Client: The target is the ATP-dependent Clp protease adapter protein ClpS from Actinomycetota.

Target sequence: MSVAPVEVVPEAVEETRSAPLEEPVWVTVVWNDPVNLMSYVTYVFMTYFGYSKGKAERLMREVHNLGKATVSSGGREQMEKDVAAMHGYGLWATVQRQDG

Starting minibinder: SEEELEKFFKEEQKKTVDEIAKIAKKYLKDEEILNNFIKNVKENLKEEFEDLKEKGASKAEIKESFDEYAEYLAEAKELLNQ

Modelled complex:
């Protein structure tokens, strides 16, 4: 029996009826990039976001090893600023809804 | 004592945040971005302190950890688009 008793809700099955009154959470995702050095990516995360070296390295390794990492979250306008900053540093980044 | 360690932490955190903020103001011109940066620095220093405290670190080791972070940030700014 391979089916868990509780299934993960697919993104395609969103409850939009009387949807949440609260603002949705947005995220900034940084994507793996073959050009930029791992140390450079770490420095950007530390100097722009104010993360510790350990956190910045963990996020950088997620980008490198998993192809992407969520590096910040918040309101849409704030995440658009973060994405624009990442682009200014030469990194690949997108803004996405967290679906919550 | 634990009270002395907490006072030491708060003093070192403030000094480290003030030093880092002076540097960050040179390249983070957007107020909201700078405020978020400072908030994250404060949170990270608190988490680092709690981790070091749990491991039995001395005041000197805590100060060294905070100083290394600030020095690393100062060096890193030279490597960015400025």
């Amino acid at each position: 029996m391979s089916v868990a008793p509780v299934e993960v809700v697919p993104e395609a099955v969103e409850e939009t009826r009387s949807a949440p009154l609260e603002e949705p959470v947005w995220v900034t995702v940084v994507w793996n990039d073959p050009v930029n050095l791992m140390s450079y990516v770490t420095y950007v995360f530390m100097t722009y976001f104010g993360y510790s070296k350990g956190k910045a390295e963990r996020l950088m390794r997620e980008v490198h090893n998993l192809g992407k990492a969520t590096v910040s979250s918040g309101g849409r306008e704030q995440m658009e600023k973060d994405v624009a900053a990442m682009h200014g540093y030469g990194l690949w980044a997108t803004v996405q809804r967290q679906d919550g | 004592s634990e009270e002395e360690l907490e006072k030491f932490f708060k003093e070192e955190q403030k000094k480290t945040v003030d030093e880092i903020a002076k540097i960050a103001k040179k390249y983070l011109k957007d107020e909201e971005i700078l405020n978020n940066f400072i908030k994250n620095v404060k949170e990270n220093l608190k988490e680092e302190f709690e981790d070091l405290k749990e491991k039995g670190a001395s005041k000197a080791e805590i100060k060294e950890s905070f100083d290394e972070y600030a020095e690393y940030l100062a060096e890193a700014k030279e490597l960015l688009n400025q």

Consultant: All structures and binding effects here are computed predictions rather than measurements.

Client: What does N40M+Y72K+A76S+L80A do to the binder?

Consultant: It is predicted to impair binding severely, and no reliable pose emerges. In the starting binder, Asn40 hydrogen-bonds to the backbone of target Phe49, Tyr72 and Ala76 rest against target Tyr43, and Leu80 covers target Tyr40, Val44 and Thr47. Losing that bond and nonpolar cover may hurt, but no single replacement can be blamed.

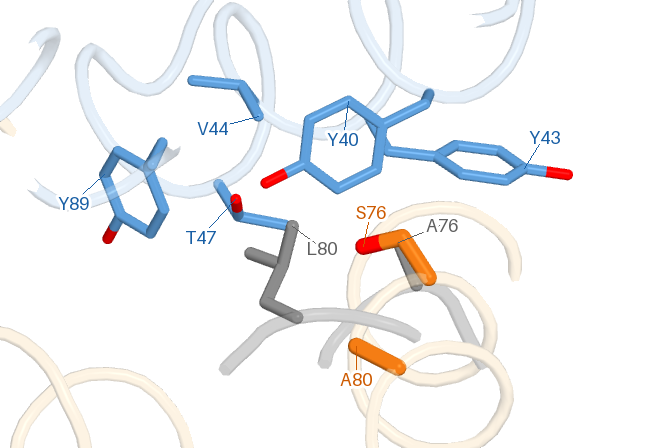
L80A and A76S laid onto the earlier pose near target Tyr40, Tyr43, Val44 and Thr47, with old side chains gray, new ones orange and target residues blue. Throughout, dashed lines are the polar contacts of just the one model drawn; only those that persist from model to model count as bonds in the text.

Client: What about F37I?

Consultant: The calculation strongly disfavors it. Binder Phe37, on helix 2, lies against target Thr47, Phe49 and Gly50, where a helix runs into a loop. With isoleucine the binder cannot be placed confidently, perhaps because a short, branched side chain cannot cover the same surface as a flat ring.

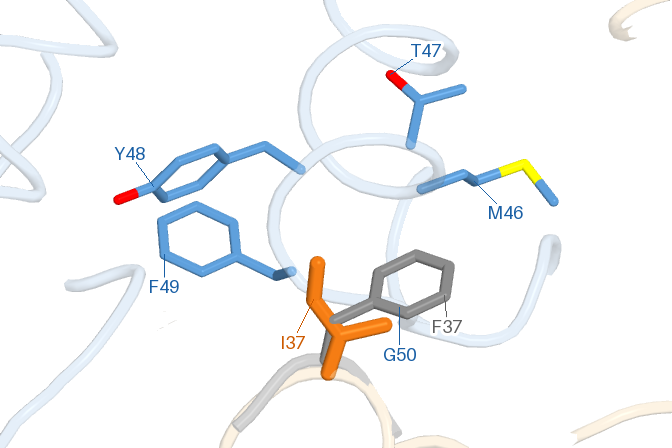
F37I laid onto the earlier pose, beside target Thr47, Phe49 and Gly50.

Client: And E32Y+V41H+A76I+L80G?

Consultant: The modelled interface deteriorates sharply, leaving the pose uncertain. The binder gives up Glu32's salt bridge to target Lys81 and the whole Leu80 side chain, while its positions 41 and 76 grow bulkier beside target Gly50 and Tyr43. Any of these could contribute.

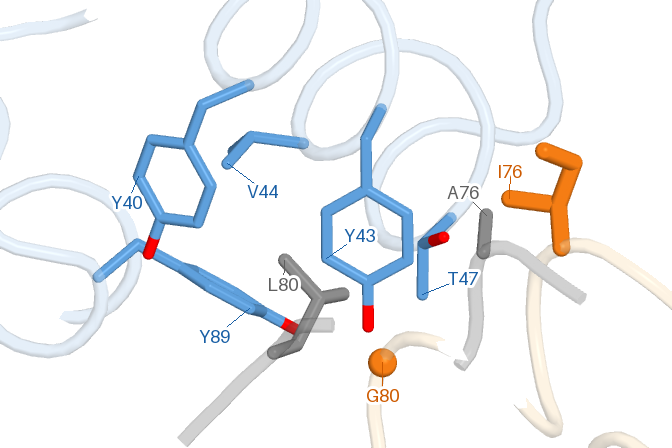
L80G and A76I with target Tyr40, Tyr43, Val44 and Thr47.

Client: How does L73K fare?

Consultant: It is predicted to impair binding. Binder Leu73, on helix 3, touches target Met46 and Thr47; lysine instead hydrogen-bonds to the backbone of target Met46, Gly50 and Tyr51. Partly burying a charge may cost more than those bonds return.

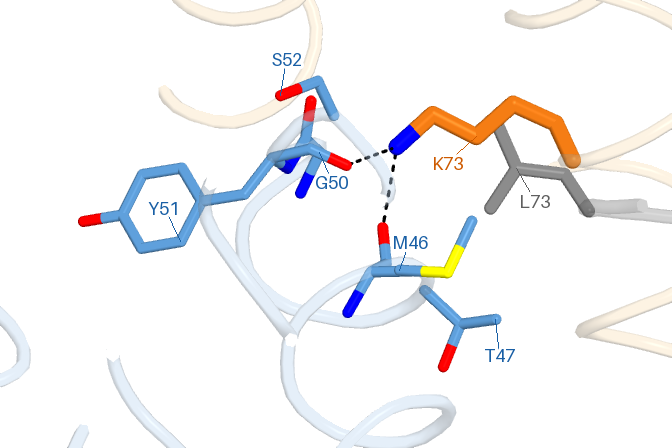
L73K with target Met46, Thr47, Gly50 and Tyr51.

Client: What happens with F37L?

Consultant: It is heavily disfavored by the calculation. The binder's leucine still reaches target Phe49 and Gly50, but trades Thr47 for Tyr48. Hydrophobic character alone seems insufficient here.

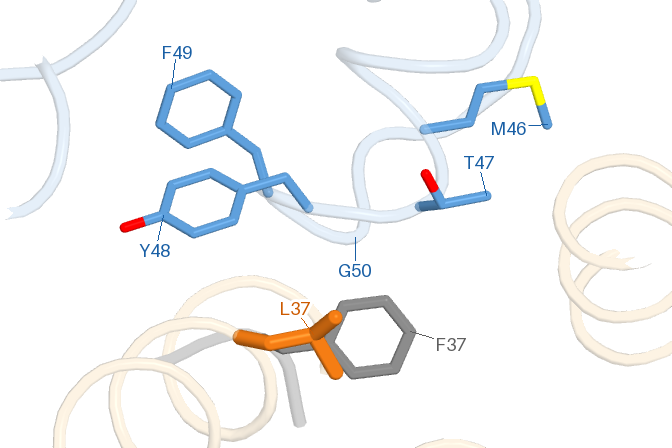
F37L with target Thr47, Tyr48, Phe49 and Gly50.

Client: And N36F+Y72R+L73I+L79F?

Consultant: This variant is predicted to impair binding greatly, with no dependable pose. Originally, binder Asn36 only grazes target Phe49, while binder Tyr72, Leu73 and Leu79 together cover target Tyr43, Met46 and Thr47. Reshaping that face of helix 3 may spoil the fit, though the effects cannot be separated.

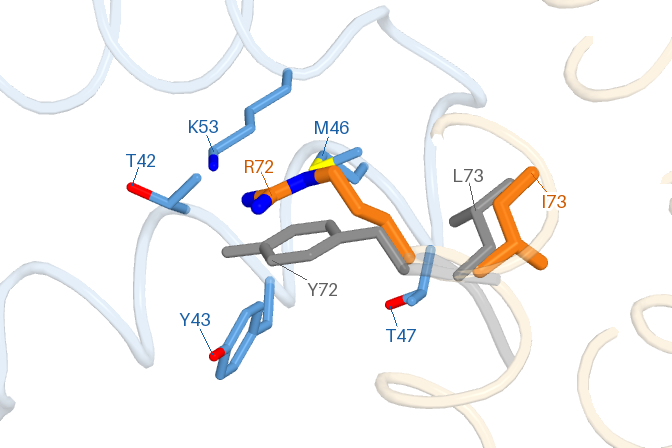
Y72R and L73I laid onto the earlier pose, near target Tyr43, Met46, Thr47 and Lys53.

Client: What does F37S do?

Consultant: The modelled interface deteriorates badly. Serine hydrogen-bonds to the backbone of target Thr47 and touches Tyr48, but the binder shifts, and its Tyr27 leaves target Thr47 for Tyr89. A small polar group apparently cannot hold the position as the ring does.

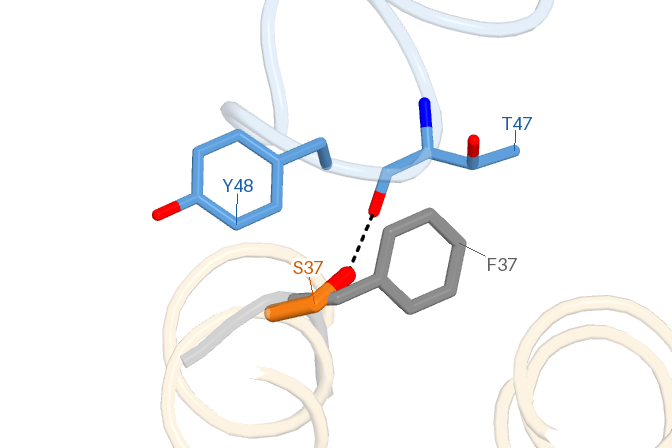
F37S with target Thr47 and Tyr48, the old binder laid onto the new pose.

Client: How about F37M+V41I+A76P+L80T?

Consultant: The calculation strongly disfavors it and finds no convincing placement. The binder loses Phe37 and Leu80, both of which meet target Thr47, and proline may distort helix 3 opposite target Tyr43. Their shares of the damage are unknown.

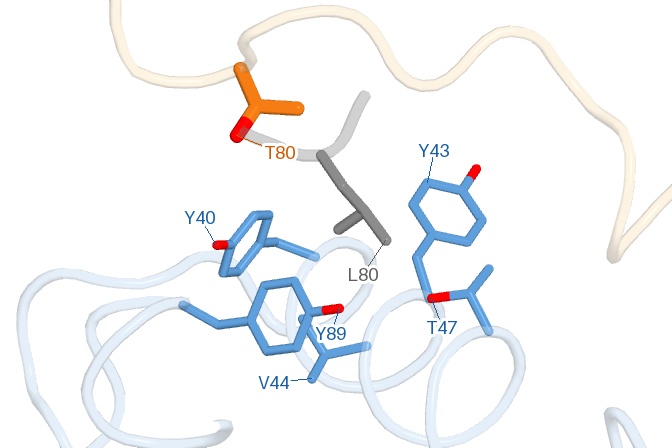
L80T laid onto the earlier pose, near target Tyr40, Val44 and Thr47.

Client: What comes of D30R?

Consultant: Predicted binding is essentially unchanged, so the starting sequence remains the best design so far. Asp30, in a binder loop, forms a salt bridge with target Lys81, and arginine puts a like charge there instead. The bridge may matter little, or small adjustments elsewhere, such as binder Phe37 reaching target Tyr48, may compensate.

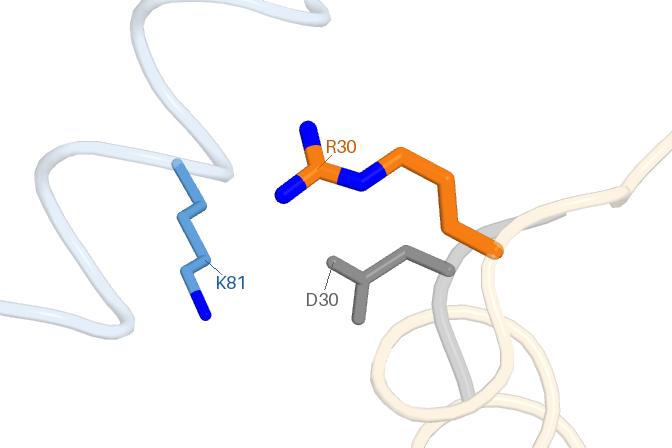
D30R beside target Lys81.

Client: And N44R?

Consultant: It is predicted to impair binding severely. Binder Asn44, on helix 2, hydrogen-bonds to the backbone of target Gly50 and touches Tyr51 and Ser52. Arginine yields no trustworthy pose, suggesting that a long, charged side chain suits this close approach to the loop poorly.

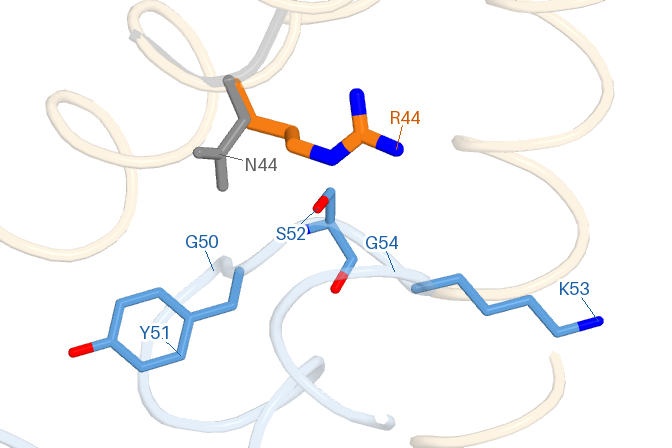
N44R laid onto the earlier pose, near target Gly50, Tyr51 and Ser52.

Client: What about F37H+N44F+L73M+A76L?

Consultant: The modelled interface deteriorates greatly, and the binder adopts a different pose. Its His37, Met73 and Leu76 gather at target Trp92, while its Phe44 meets target Pro34 and Val35. These contacts appear to be a poor substitute for the original ones around target Thr47 and Gly50.

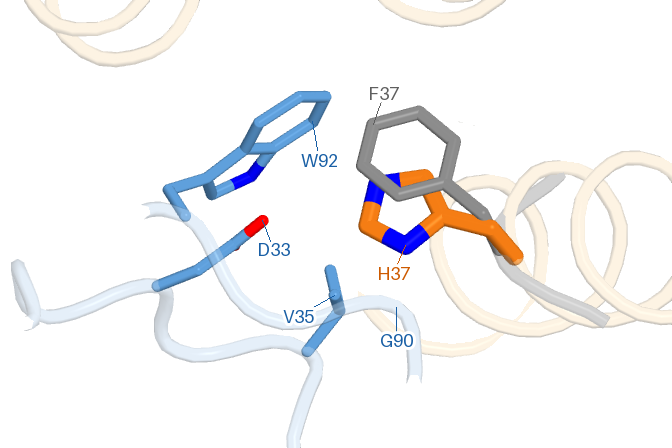
F37H near target Val35 and Trp92, the old binder laid onto the new pose.

Client: And L28V+F37M+N44Q+A76W?

Consultant: It is strongly disfavored by the calculation, without a reliable pose. The replacements alter binder Leu28 at target Tyr48 and binder Phe37 and Asn44 at target Gly50. Tryptophan might also crowd target Tyr43, where alanine fits, but the cause is unresolved.

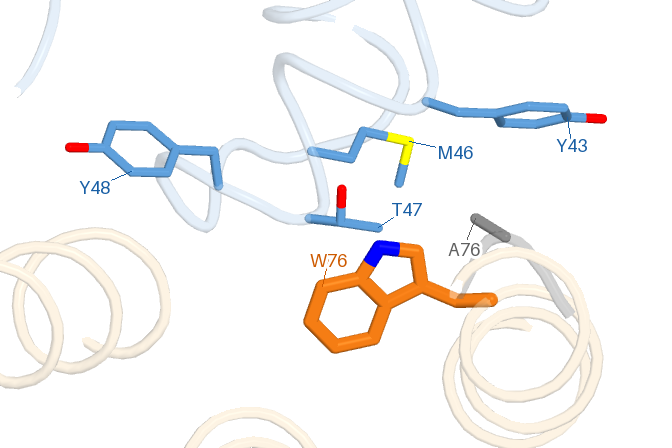
A76W laid onto the earlier pose, near target Tyr43, Met46 and Thr47.

Client: How does L73Q fare?

Consultant: It is predicted to improve binding and becomes the best design so far. Glutamine exchanges leucine's packing against target Met46 and Thr47 for hydrogen bonds to the backbone of target Met46 and Tyr51. Binder Ala76 also takes over from Tyr72 in touching target Met46. Lysine reaches the same backbone, so the advantage plausibly lies in satisfying those polar groups with a neutral amide, which is easier to bury than a charge.

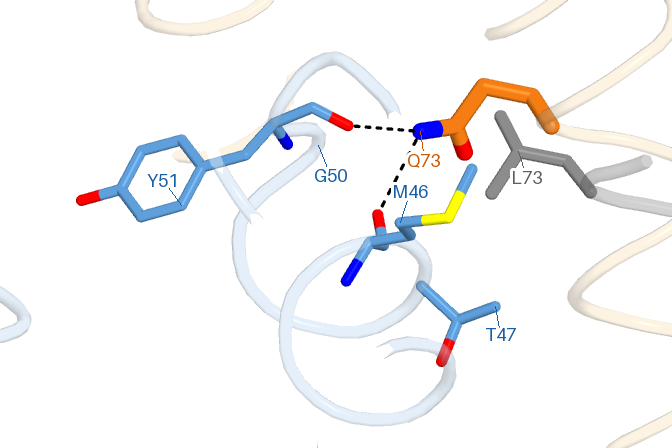
L73Q with target Met46, Thr47, Gly50 and Tyr51.

Client: With Gln73 kept in the binder, what does K77F do?

Consultant: The calculation shows no clear preference, so it is not adopted. Either side chain at this helix 3 position leans on target Thr47. Elsewhere, binder Asn44 gains a bond to the backbone of target Gly50, while binder Tyr27 and Asp30 lose polar contacts; these shifts may cancel.

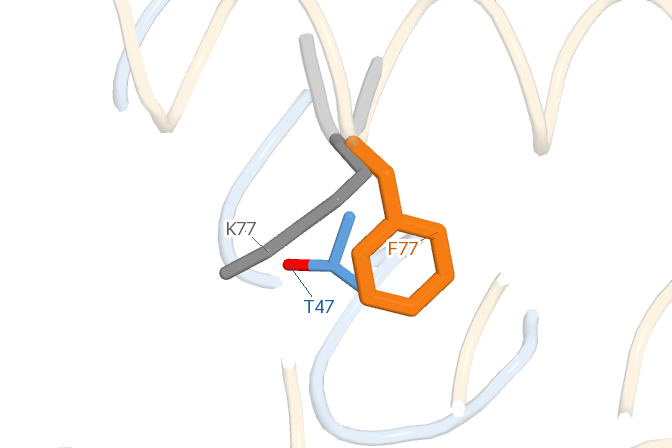
K77F beside target Thr47.

Client: And Y69F?

Consultant: The modelled interface holds about level, and tyrosine stays. Binder Tyr69, on helix 3, hydrogen-bonds to the backbone of target Gly50 and Ser52. Phenylalanine loses those bonds but still touches Ser52, to whose backbone binder Asn44 now bonds. The hydroxyl seems dispensable, possibly because Asn44 compensates.

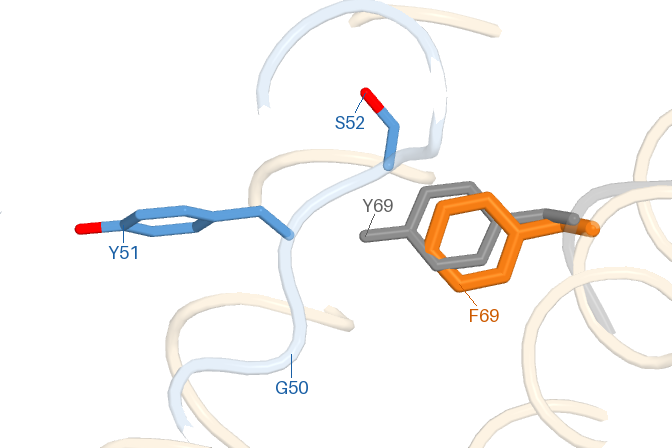
Y69F with target Gly50, Tyr51 and Ser52.

Client: What about N36Y+Y72D+K77F+N81F?

Consultant: It is favored by the calculation, and all four replacements are kept. Where binder Asn36 on helix 2 merely brushes target Phe49, tyrosine reaches target Tyr48, Gln78 and Asp82, hydrogen-bonding to Asp82. On helix 3, binder Phe81 joins Phe77 against target Thr47, whereas Asn81 has no steady partner. Binder Asp72 keeps the contact with target Lys53 and brings a complementary charge. Meanwhile, binder Tyr27 loses target Thr47, and binder Asp30 loses its salt bridge. The wider aromatic coverage may explain the gain, but no one replacement earns the credit: only K77F appears alone, with no clear effect.

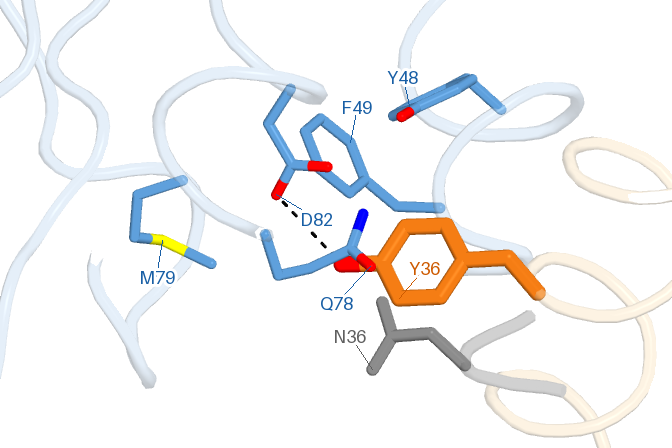
N36Y with target Tyr48, Phe49, Gln78 and Asp82.

Client: Which design comes out best overall?

Consultant: The one carrying N36Y+Y72D+L73Q+K77F+N81F, which is predicted to improve binding greatly over the start and has a confidently modelled interface.

Final sequence: SEEELEKFFKEEQKKTVDEIAKIAKKYLKDEEILNYFIKNVKENLKEEFEDLKEKGASKAEIKESFDEYAEDQAEAFELLFQ

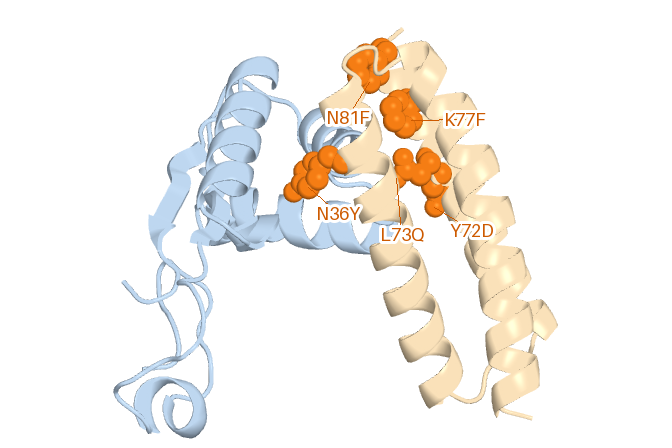
The whole final complex, with the target pale blue, the binder pale orange and side chains that differ from the start as orange spheres.

Client: So what does this target want from a binder?

Consultant: The predictions favor nonpolar cover along the target helix from Tyr40 to Phe49, with neutral hydrogen-bond donors for the backbone where it turns into the Gly50 loop. On the binder, that means phenylalanine at 37, asparagine at 44 and glutamine at 73, each supported by single replacements. Either tyrosine or phenylalanine serves at 69.

Evidence from combined replacements is less specific. It supports keeping binder Ala76, Leu79 and Leu80 against target Tyr43, and adding binder Tyr36, Asp72, Phe77 and Phe81 as a set. At the edges, binder Glu32 and Glu75 form salt bridges with target Lys81 and Lys53, respectively.

The calculation disfavors aliphatic or small polar side chains at binder position 37, and long, positively charged ones at 44 or 73. Extra hydrogen bonds alone do not ensure better predicted binding; the size and charge of the side chain making them seem to matter too.